# Fitting a minibinder to the strands of a WGR domain

Water hydrates charges well and greasy side chains poorly, so a surface that mixes the two poses a puzzle for any binder. On our target, a WGR domain-containing protein from Alphaproteobacteria, the site spans several strands and a loop, with nonpolar, acidic and basic side chains close together.

Target sequence: MKLDLRIWKWRSESRYYTIRLQQNLFNEWTLINSWGGLQNNLGNLAVQTFGHIEDAINEIEVIGRKRRRRGYNIL

Starting 71-residue minibinder: QNHITDLTLDAAGRLTPESAEKLANLPDRDGILRITFEGRVYEFAYLRSEIPRLIELAETPEFAARVRRGQ

The predicted pose of the binder on its target:
Amino acid sequence: MKLDLRIWKWRSESRYYTIRLQQNLFNEWTLINSWGGLQNNLGNLAVQTFGHIEDAINEIEVIGRKRRRRGYNIL
Amino acid sequence: QNHITDLTLDAAGRLTPESAEKLANLPDRDGILRITFEGRVYEFAYLRSEIPRLIELAETPEFAARVRRGQ
Repeated sequence: MKLDLRIWKWRSESRYYTIRLQQNLFNEWTLINSWGGLQNNLGNLAVQTFGHIEDAINEIEVIGRKRRRRGYNIL
Repeated sequence: QNHITDLTLDAAGRLTPESAEKLANLPDRDGILRITFEGRVYEFAYLRSEIPRLIELAETPEFAARVRRGQ
């Protein structure tokens, strides 16, 4: 099932990985990557910024390939 | 959490004094602002390098307008 265009979620048996795409307060495209155990908090956070949405989308694809290789399934 | 800072804008679109203090004292790291304004909650990522710009922006009326445009 297709989720919101601005959020991607992966899950393994015990862990999650989430990417959110949004413009920040300075109109930059940001990827907000969070991951951790299947617990309700933001355990780990990484932020990347891009001037163009396509570069952000390409990075999401790179990250998605890495998650699949590590045994995550997309939600 | 040490990645999320909760801020509140009042009805006039200004940070409450407590929130202004939090913003002035943000840790020098990347993070997320979680902002309550007009009964809605917004989240915005920021880089550590953007903290001085956030502090400046928050002193202007443009801040509330930008929060309102976000999701």

All structures and outcomes here are computed rather than measured. Each trial alters the running best, and its substitutions carry forward only if predicted binding improves.

## Trial 1: p.Glu50Gln

Binder Glu50, in helix 2, rests on target Phe26, close to the like charge of target Glu28. Against the starting design, the substitution is predicted to bind more strongly, making this the running best. Gln50 keeps the ring contact and hydrogen-bonds to Glu28. Relief of charge repulsion is the likely benefit.

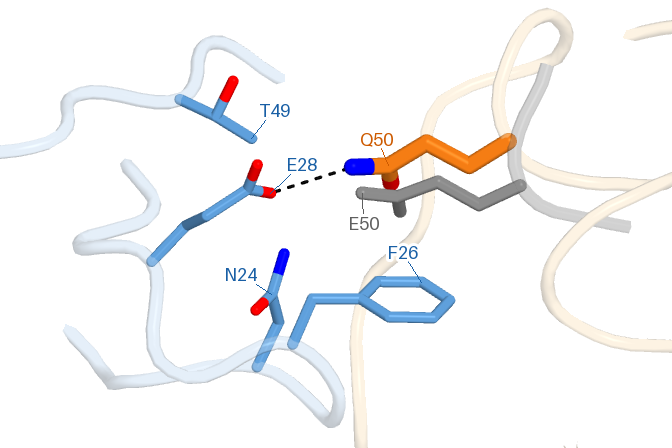
The p.Glu50Gln substitution, old side chain gray and new orange, with target Phe26 and Glu28 in blue. Each close-up shows one of several predicted models, with close polar atoms joined by dashes; the text follows the consensus of the predictions, so the two can differ.

## Trial 2: p.Glu43Lys

Binder Glu43, in strand 3, forms a salt bridge with target Arg20. Predicted binding moves sharply downward. Lysine puts a positive charge beside the arginine, probably turning attraction into repulsion.

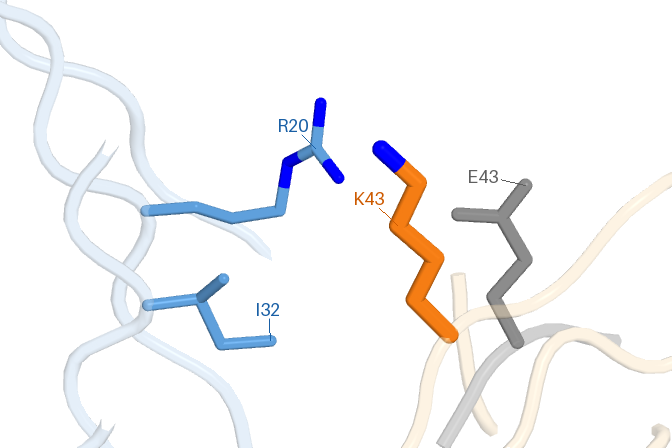
The p.Glu43Lys substitution with target Arg20 and Ile32.

## Trial 3: p.Ala45His

Binder Ala45, in strand 3, nestles against target Ile32 and Val47 and makes a backbone hydrogen bond to target Gln22. Applied to the running best, histidine strongly disfavors modelled binding. The binder cannot be placed reliably, perhaps because a ring overfills a space suited to a methyl group.

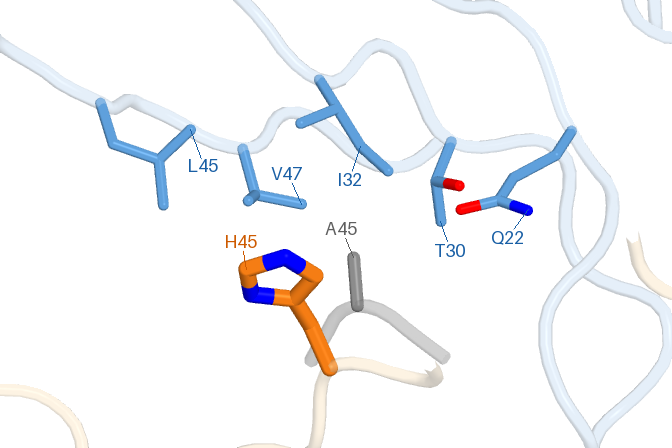
The p.Ala45His substitution with target Gln22, Ile32 and Val47.

## Trial 4: p.Asp6Glu + p.Glu43Leu

Binder Asp6, in strand 1, has no consistent partner, while Glu43 pairs with target Arg20. For this variant, predicted affinity declines. Glu6 also finds no partner, Leu43 cannot form the salt bridge, and the binder shifts. The lost charge pair is the likelier cause.

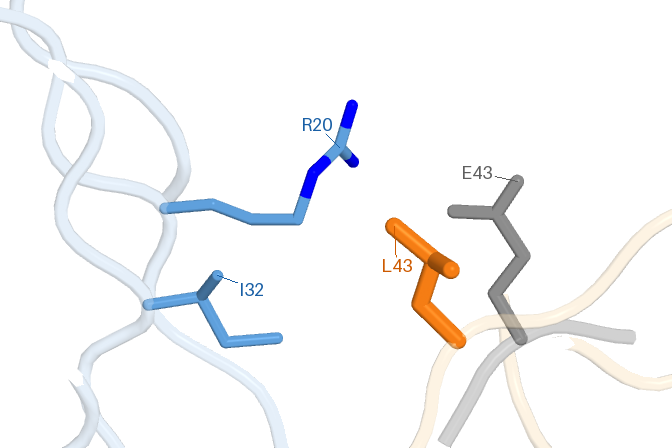
The p.Glu43Leu substitution with target Arg20 and Ile32.

## Trial 5: p.Gln50Arg + p.Phe63Tyr

Binder Gln50 meets target Phe26 and Glu28, and Phe63, in helix 3, leans on target Leu25. The variant is expected to bind about as before. Arg50 forms a salt bridge with Glu28, while Tyr63 only grazes Leu25. The effects may cancel, or both may be small.

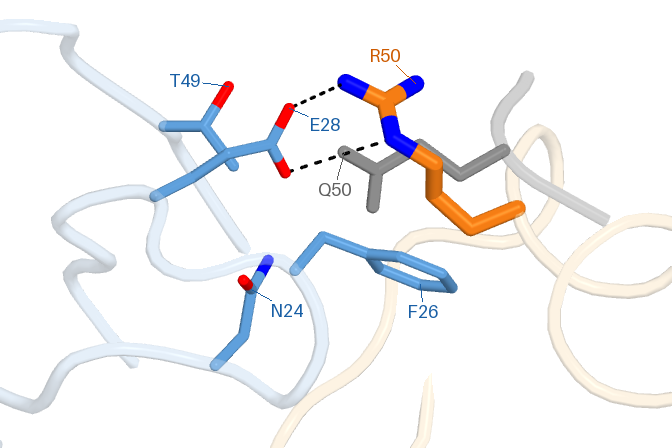
The p.Gln50Arg substitution with target Phe26 and Glu28.

## Trial 6: p.Asp30Met

Binder Asp30 sits in a loop against target Val47. Compared with the running best, methionine gives roughly equivalent predicted binding. It also reaches target Ala46, a contact that apparently adds little.

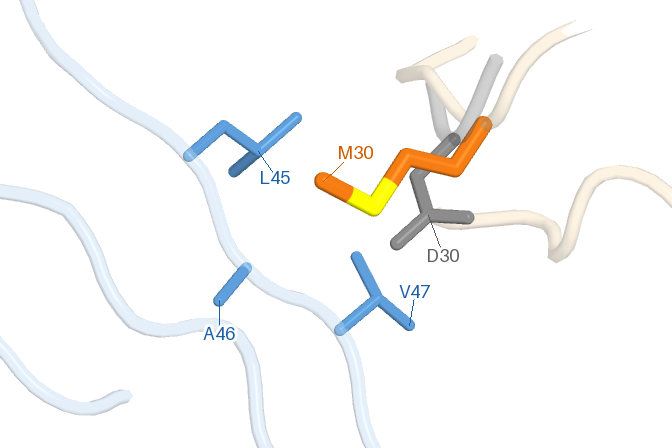
The p.Asp30Met substitution with target Ala46 and Val47.

## Trial 7: p.Arg53Pro + p.Arg69Ala

Binder Arg53, in helix 2, touches target Phe26, while Arg69, in helix 3, has no lasting target contact. Computed binding moves in neither direction. Proline often disrupts helices, yet Pro53 still meets the ring, and Ala69 stays unengaged. Neither arginine seems essential here.

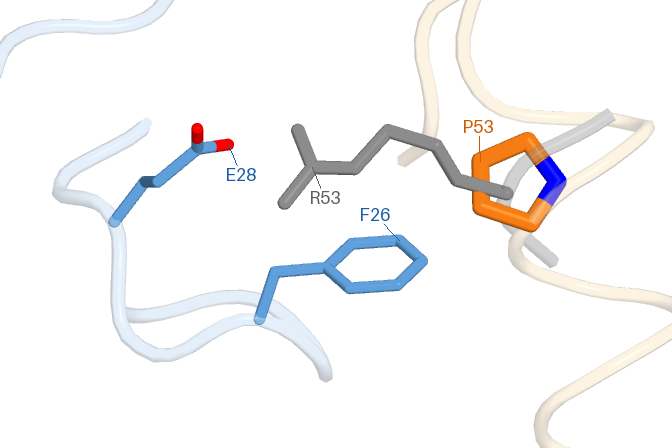
The p.Arg53Pro substitution with target Phe26 and Glu28.

## Trial 8: p.Glu43Met + p.Leu47Phe + p.Gln50Glu + p.Arg53Ala

On the binder, Glu43 pairs with target Arg20, loop residue Leu47 covers target Val47 and Thr49, and Gln50 and Arg53 touch target Phe26. Together, the substitutions heavily disfavor predicted binding. The binder shifts, the salt bridge disappears, Phe47 loses Val47, and Glu50 again faces target Glu28. Both charge changes are plausible culprits, though neither is isolated here.

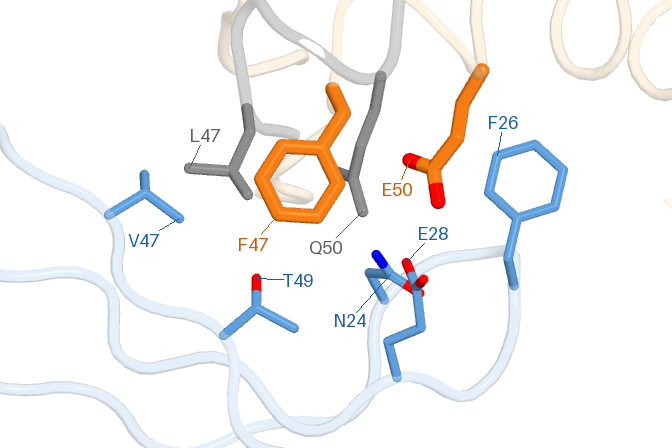
The p.Gln50Glu + p.Leu47Phe substitutions with target Phe26, Glu28, Val47 and Thr49.

## Trial 9: p.Asp30Ile

Binder Asp30 lies against target Val47. With isoleucine, modelled affinity holds steady. Ile30 adds target Ala46, while binder Leu47 slips off target Thr49. Extra nonpolar surface again seems to buy little here.

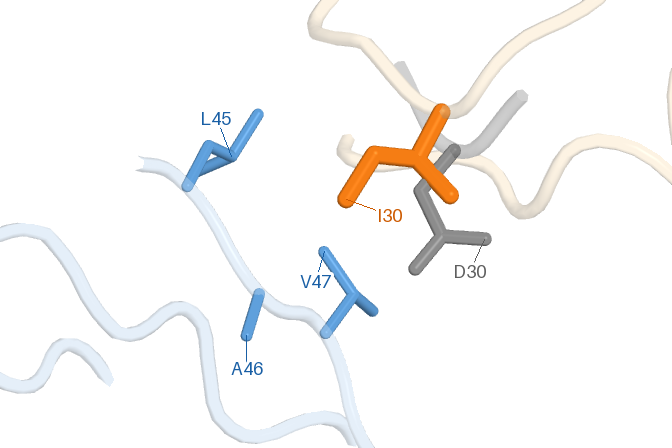
The p.Asp30Ile substitution with target Ala46 and Val47.

## Trial 10: p.Ile32His

Binder Ile32, in strand 2, presses against target Leu45. The variant is predicted to bind far less readily. No dependable arrangement emerges, possibly because a polar ring suits this nonpolar patch poorly.

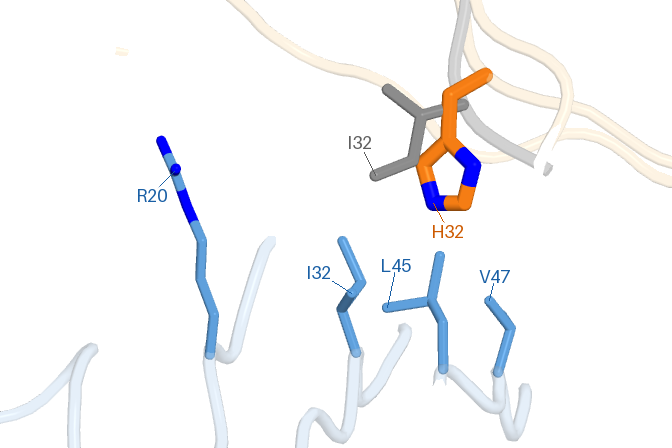
The binder's p.Ile32His substitution with target Ile32, Leu45 and Val47.

## Trial 11: p.Asp30Glu + p.Leu54Lys + p.Arg66Ala + p.Arg69Leu

Binder Asp30 touches target Val47, and Leu54, in helix 2, touches target Phe26. In helix 3, Arg66 rests on target Leu25 and hydrogen-bonds to its backbone, while Arg69 is unengaged. Against the running best, predicted binding is much weaker. The complex is too uncertain for contacts to explain why, but a charge beside Phe26 and the loss of Arg66 are reasonable suspects.

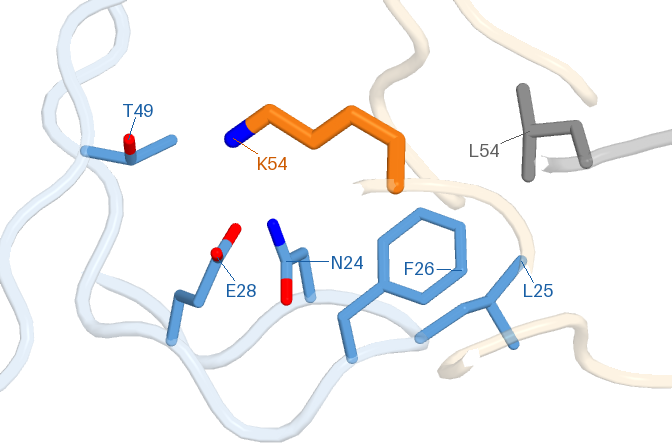
The p.Leu54Lys substitution, laid onto the earlier design's pose, with target Leu25 and Phe26.

## Trial 12: p.His3Phe + p.Asp30Val + p.Tyr46Trp + p.Arg53Phe

Binder loop residue His3 meets target Leu45, Asp30 and (faintly) strand residue Tyr46 meet target Val47, and Arg53 meets target Phe26. Predicted binding heads downward. Phe3 and Phe53 keep their partners and Val30 adds Leu45, but Trp46 has no stable contact and binder Leu47 loses target Thr49. No single cause stands out.

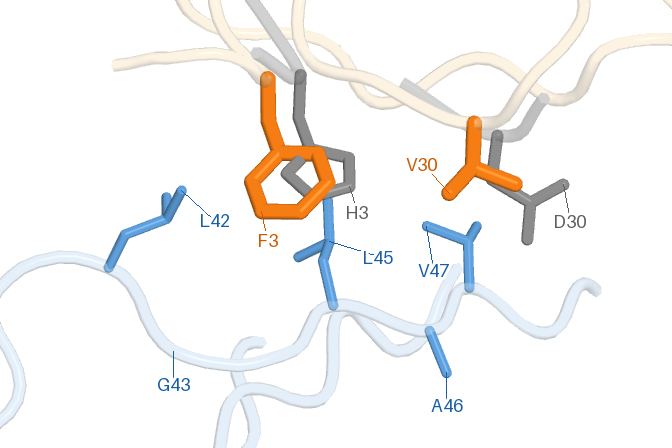
The p.His3Phe + p.Asp30Val substitutions with target Leu45 and Val47.

## Trial 13: p.Asp28Ala + p.Phe44Leu

Binder loop residue Asp28 has no regular partner, while Phe44, in strand 3, lies on target Asn24 and Leu25. The pair favors binding in the model and gives a new running best. Ala28 stays unengaged and Leu44 keeps only Leu25, so the contacts do not explain the gain.

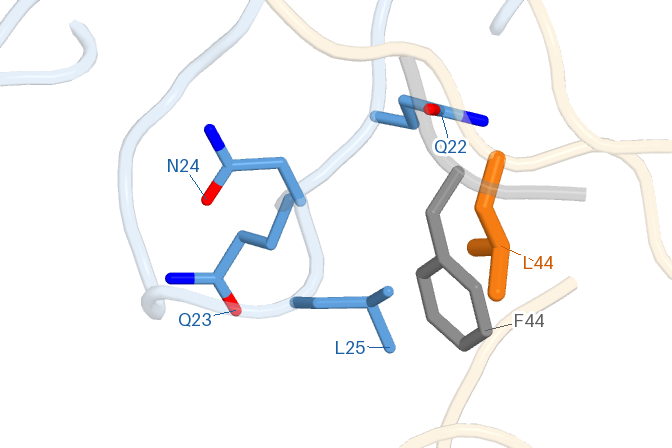
The p.Phe44Leu substitution with target Asn24 and Leu25.

## Trial 14: p.His3Thr

Binder His3 rests against target Leu45. For the threonine variant, computed affinity declines. Thr3 hardly reaches the leucine, suggesting that a shorter side chain covers it too thinly.

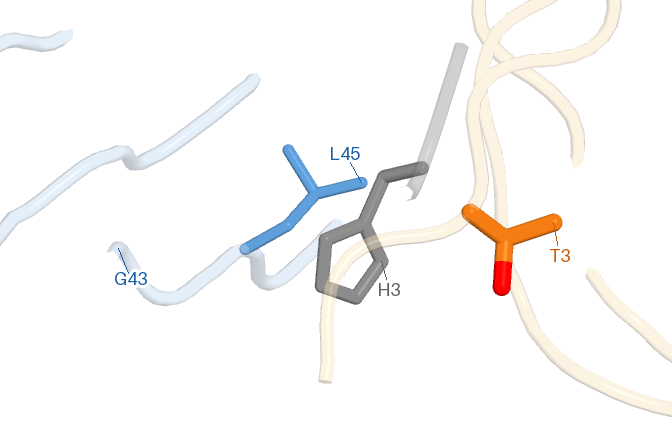
The p.His3Thr substitution with target Gly43 and Leu45.

## Trial 15: p.Ile32Leu + p.Leu44Phe + p.Leu47Glu + p.Glu59Ser

On the binder, Ile32 touches target Leu45, Leu44 touches target Leu25, and Leu47 spans target Val47 and Thr49. Glu59, in helix 2, has no persistent target contact. The variant is predicted to bind more readily and becomes the running best.

Leu32 adds target Ile32, Phe44 regains target Asn24, and Glu47 keeps its partners while hydrogen-bonding to Thr49's backbone and side chain. Binder Asp30 gains a hydrogen bond to Val47's backbone, although binder Ala45 loses its bond to target Gln22. The new hydrogen bonds and wider packing may both help, but no substitution can claim the credit alone.

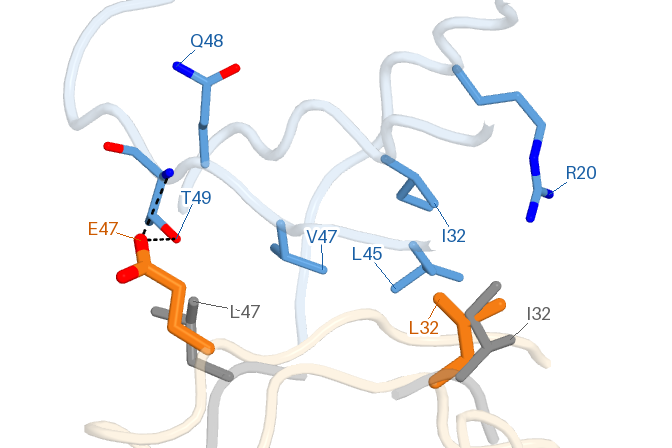
The binder's p.Leu47Glu + p.Ile32Leu substitutions with target Ile32, Leu45, Val47 and Thr49.

## Trial 16: p.Leu32Lys + p.Ala45Glu

Between them, binder Leu32 and Ala45 cover target Thr30, Ile32, Leu45 and Val47. Next to the running best, modelled binding is far weaker. The binder finds no trustworthy placement, probably because burying two charges on this largely nonpolar patch is costly.

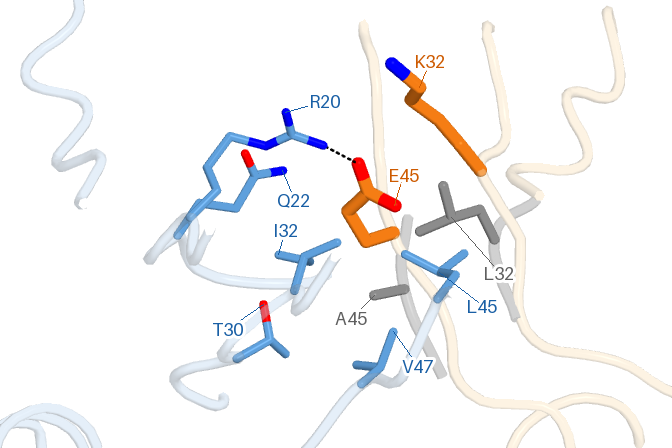
The p.Ala45Glu + p.Leu32Lys substitutions with target Thr30, Ile32, Leu45 and Val47.

## Trial 17: p.Gln50Ser + p.Leu54Met

Binder Gln50 and Leu54 both touch target Phe26, and Gln50 hydrogen-bonds to target Glu28. Predicted binding shows no clear movement. Ser50 loses both contacts, while Met54 keeps Phe26 and adds target Leu25. Methionine may compensate, or position 50 may mainly need to avoid negative charge.

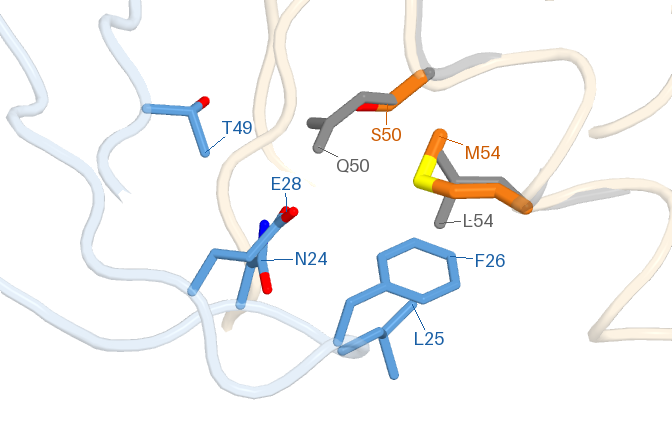
The p.Leu54Met + p.Gln50Ser substitutions with target Leu25, Phe26 and Glu28.

## Trial 18: p.Leu32Asp + p.Arg53Lys + p.Leu57His + p.Arg66Leu

Binder Leu32 covers target Ile32 and Leu45, and Arg66 holds target Leu25. In helix 2, Arg53 and Leu57 touch target Phe26, with Arg53 also pairing with target Glu28. Applied together, the substitutions disfavor predicted binding. Lys53 and His57 keep Phe26, but the salt bridge goes, Asp32 merely brushes target Gln22, and Leu66 scarcely reaches Leu25. Any of these losses could contribute.

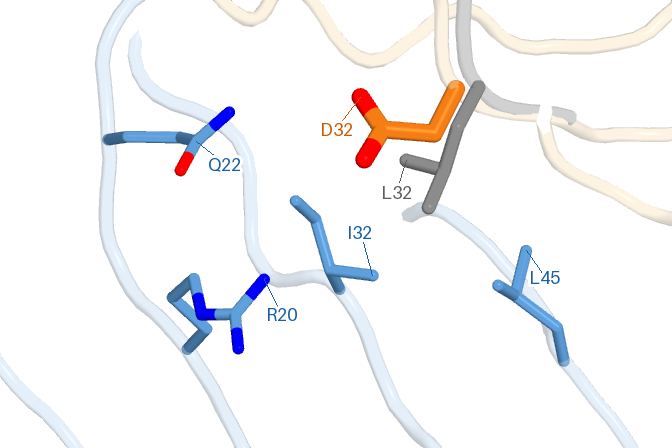
The p.Leu32Asp substitution with target Gln22, Ile32 and Leu45.

## The final design

The best design comes from trial 15 and is predicted to bind far better than the start, through a confidently modelled interface. It carries p.Asp28Ala + p.Ile32Leu + p.Leu47Glu + p.Glu50Gln + p.Glu59Ser, with position 44 back at phenylalanine.

Final sequence: QNHITDLTLDAAGRLTPESAEKLANLPARDGLLRITFEGRVYEFAYERSQIPRLIELASTPEFAARVRRGQ

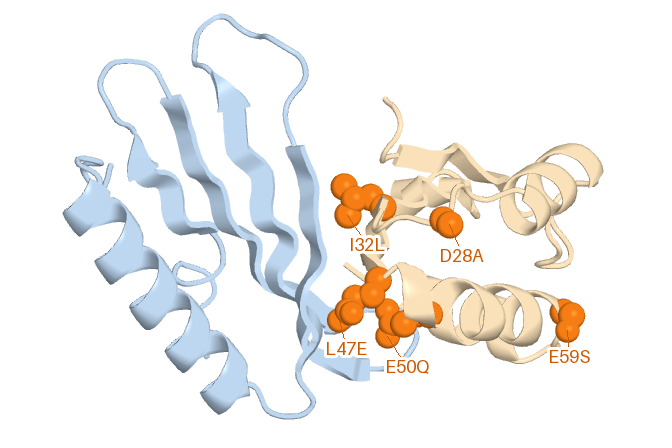
The final complex, target pale blue and binder pale orange, with side chains that differ from the start as orange spheres.

## What this target wants

Over target Ile32, Leu45 and Val47, the predictions favor nonpolar cover: leucine or isoleucine at binder position 32 and a small alanine at 45. Nearby, histidine at binder position 3 fares better than threonine. Around target Leu25 and Phe26, the favored design places nonpolar side chains at binder positions 44, 54, 57 and 63, with Arg66 bonding to the target backbone.

The predictions also favor glutamate at binder position 43, facing target Arg20, and a neutral or positive residue at 50, facing target Glu28. Binder Glu47 offers hydrogen bonds to target Thr49, though its separate worth is untested, and added grease at binder position 30 brings no computed gain. The changes to avoid in the binder are giving up Glu43, putting an acid at 50, and placing histidine or, probably, a charge at 32 or 45.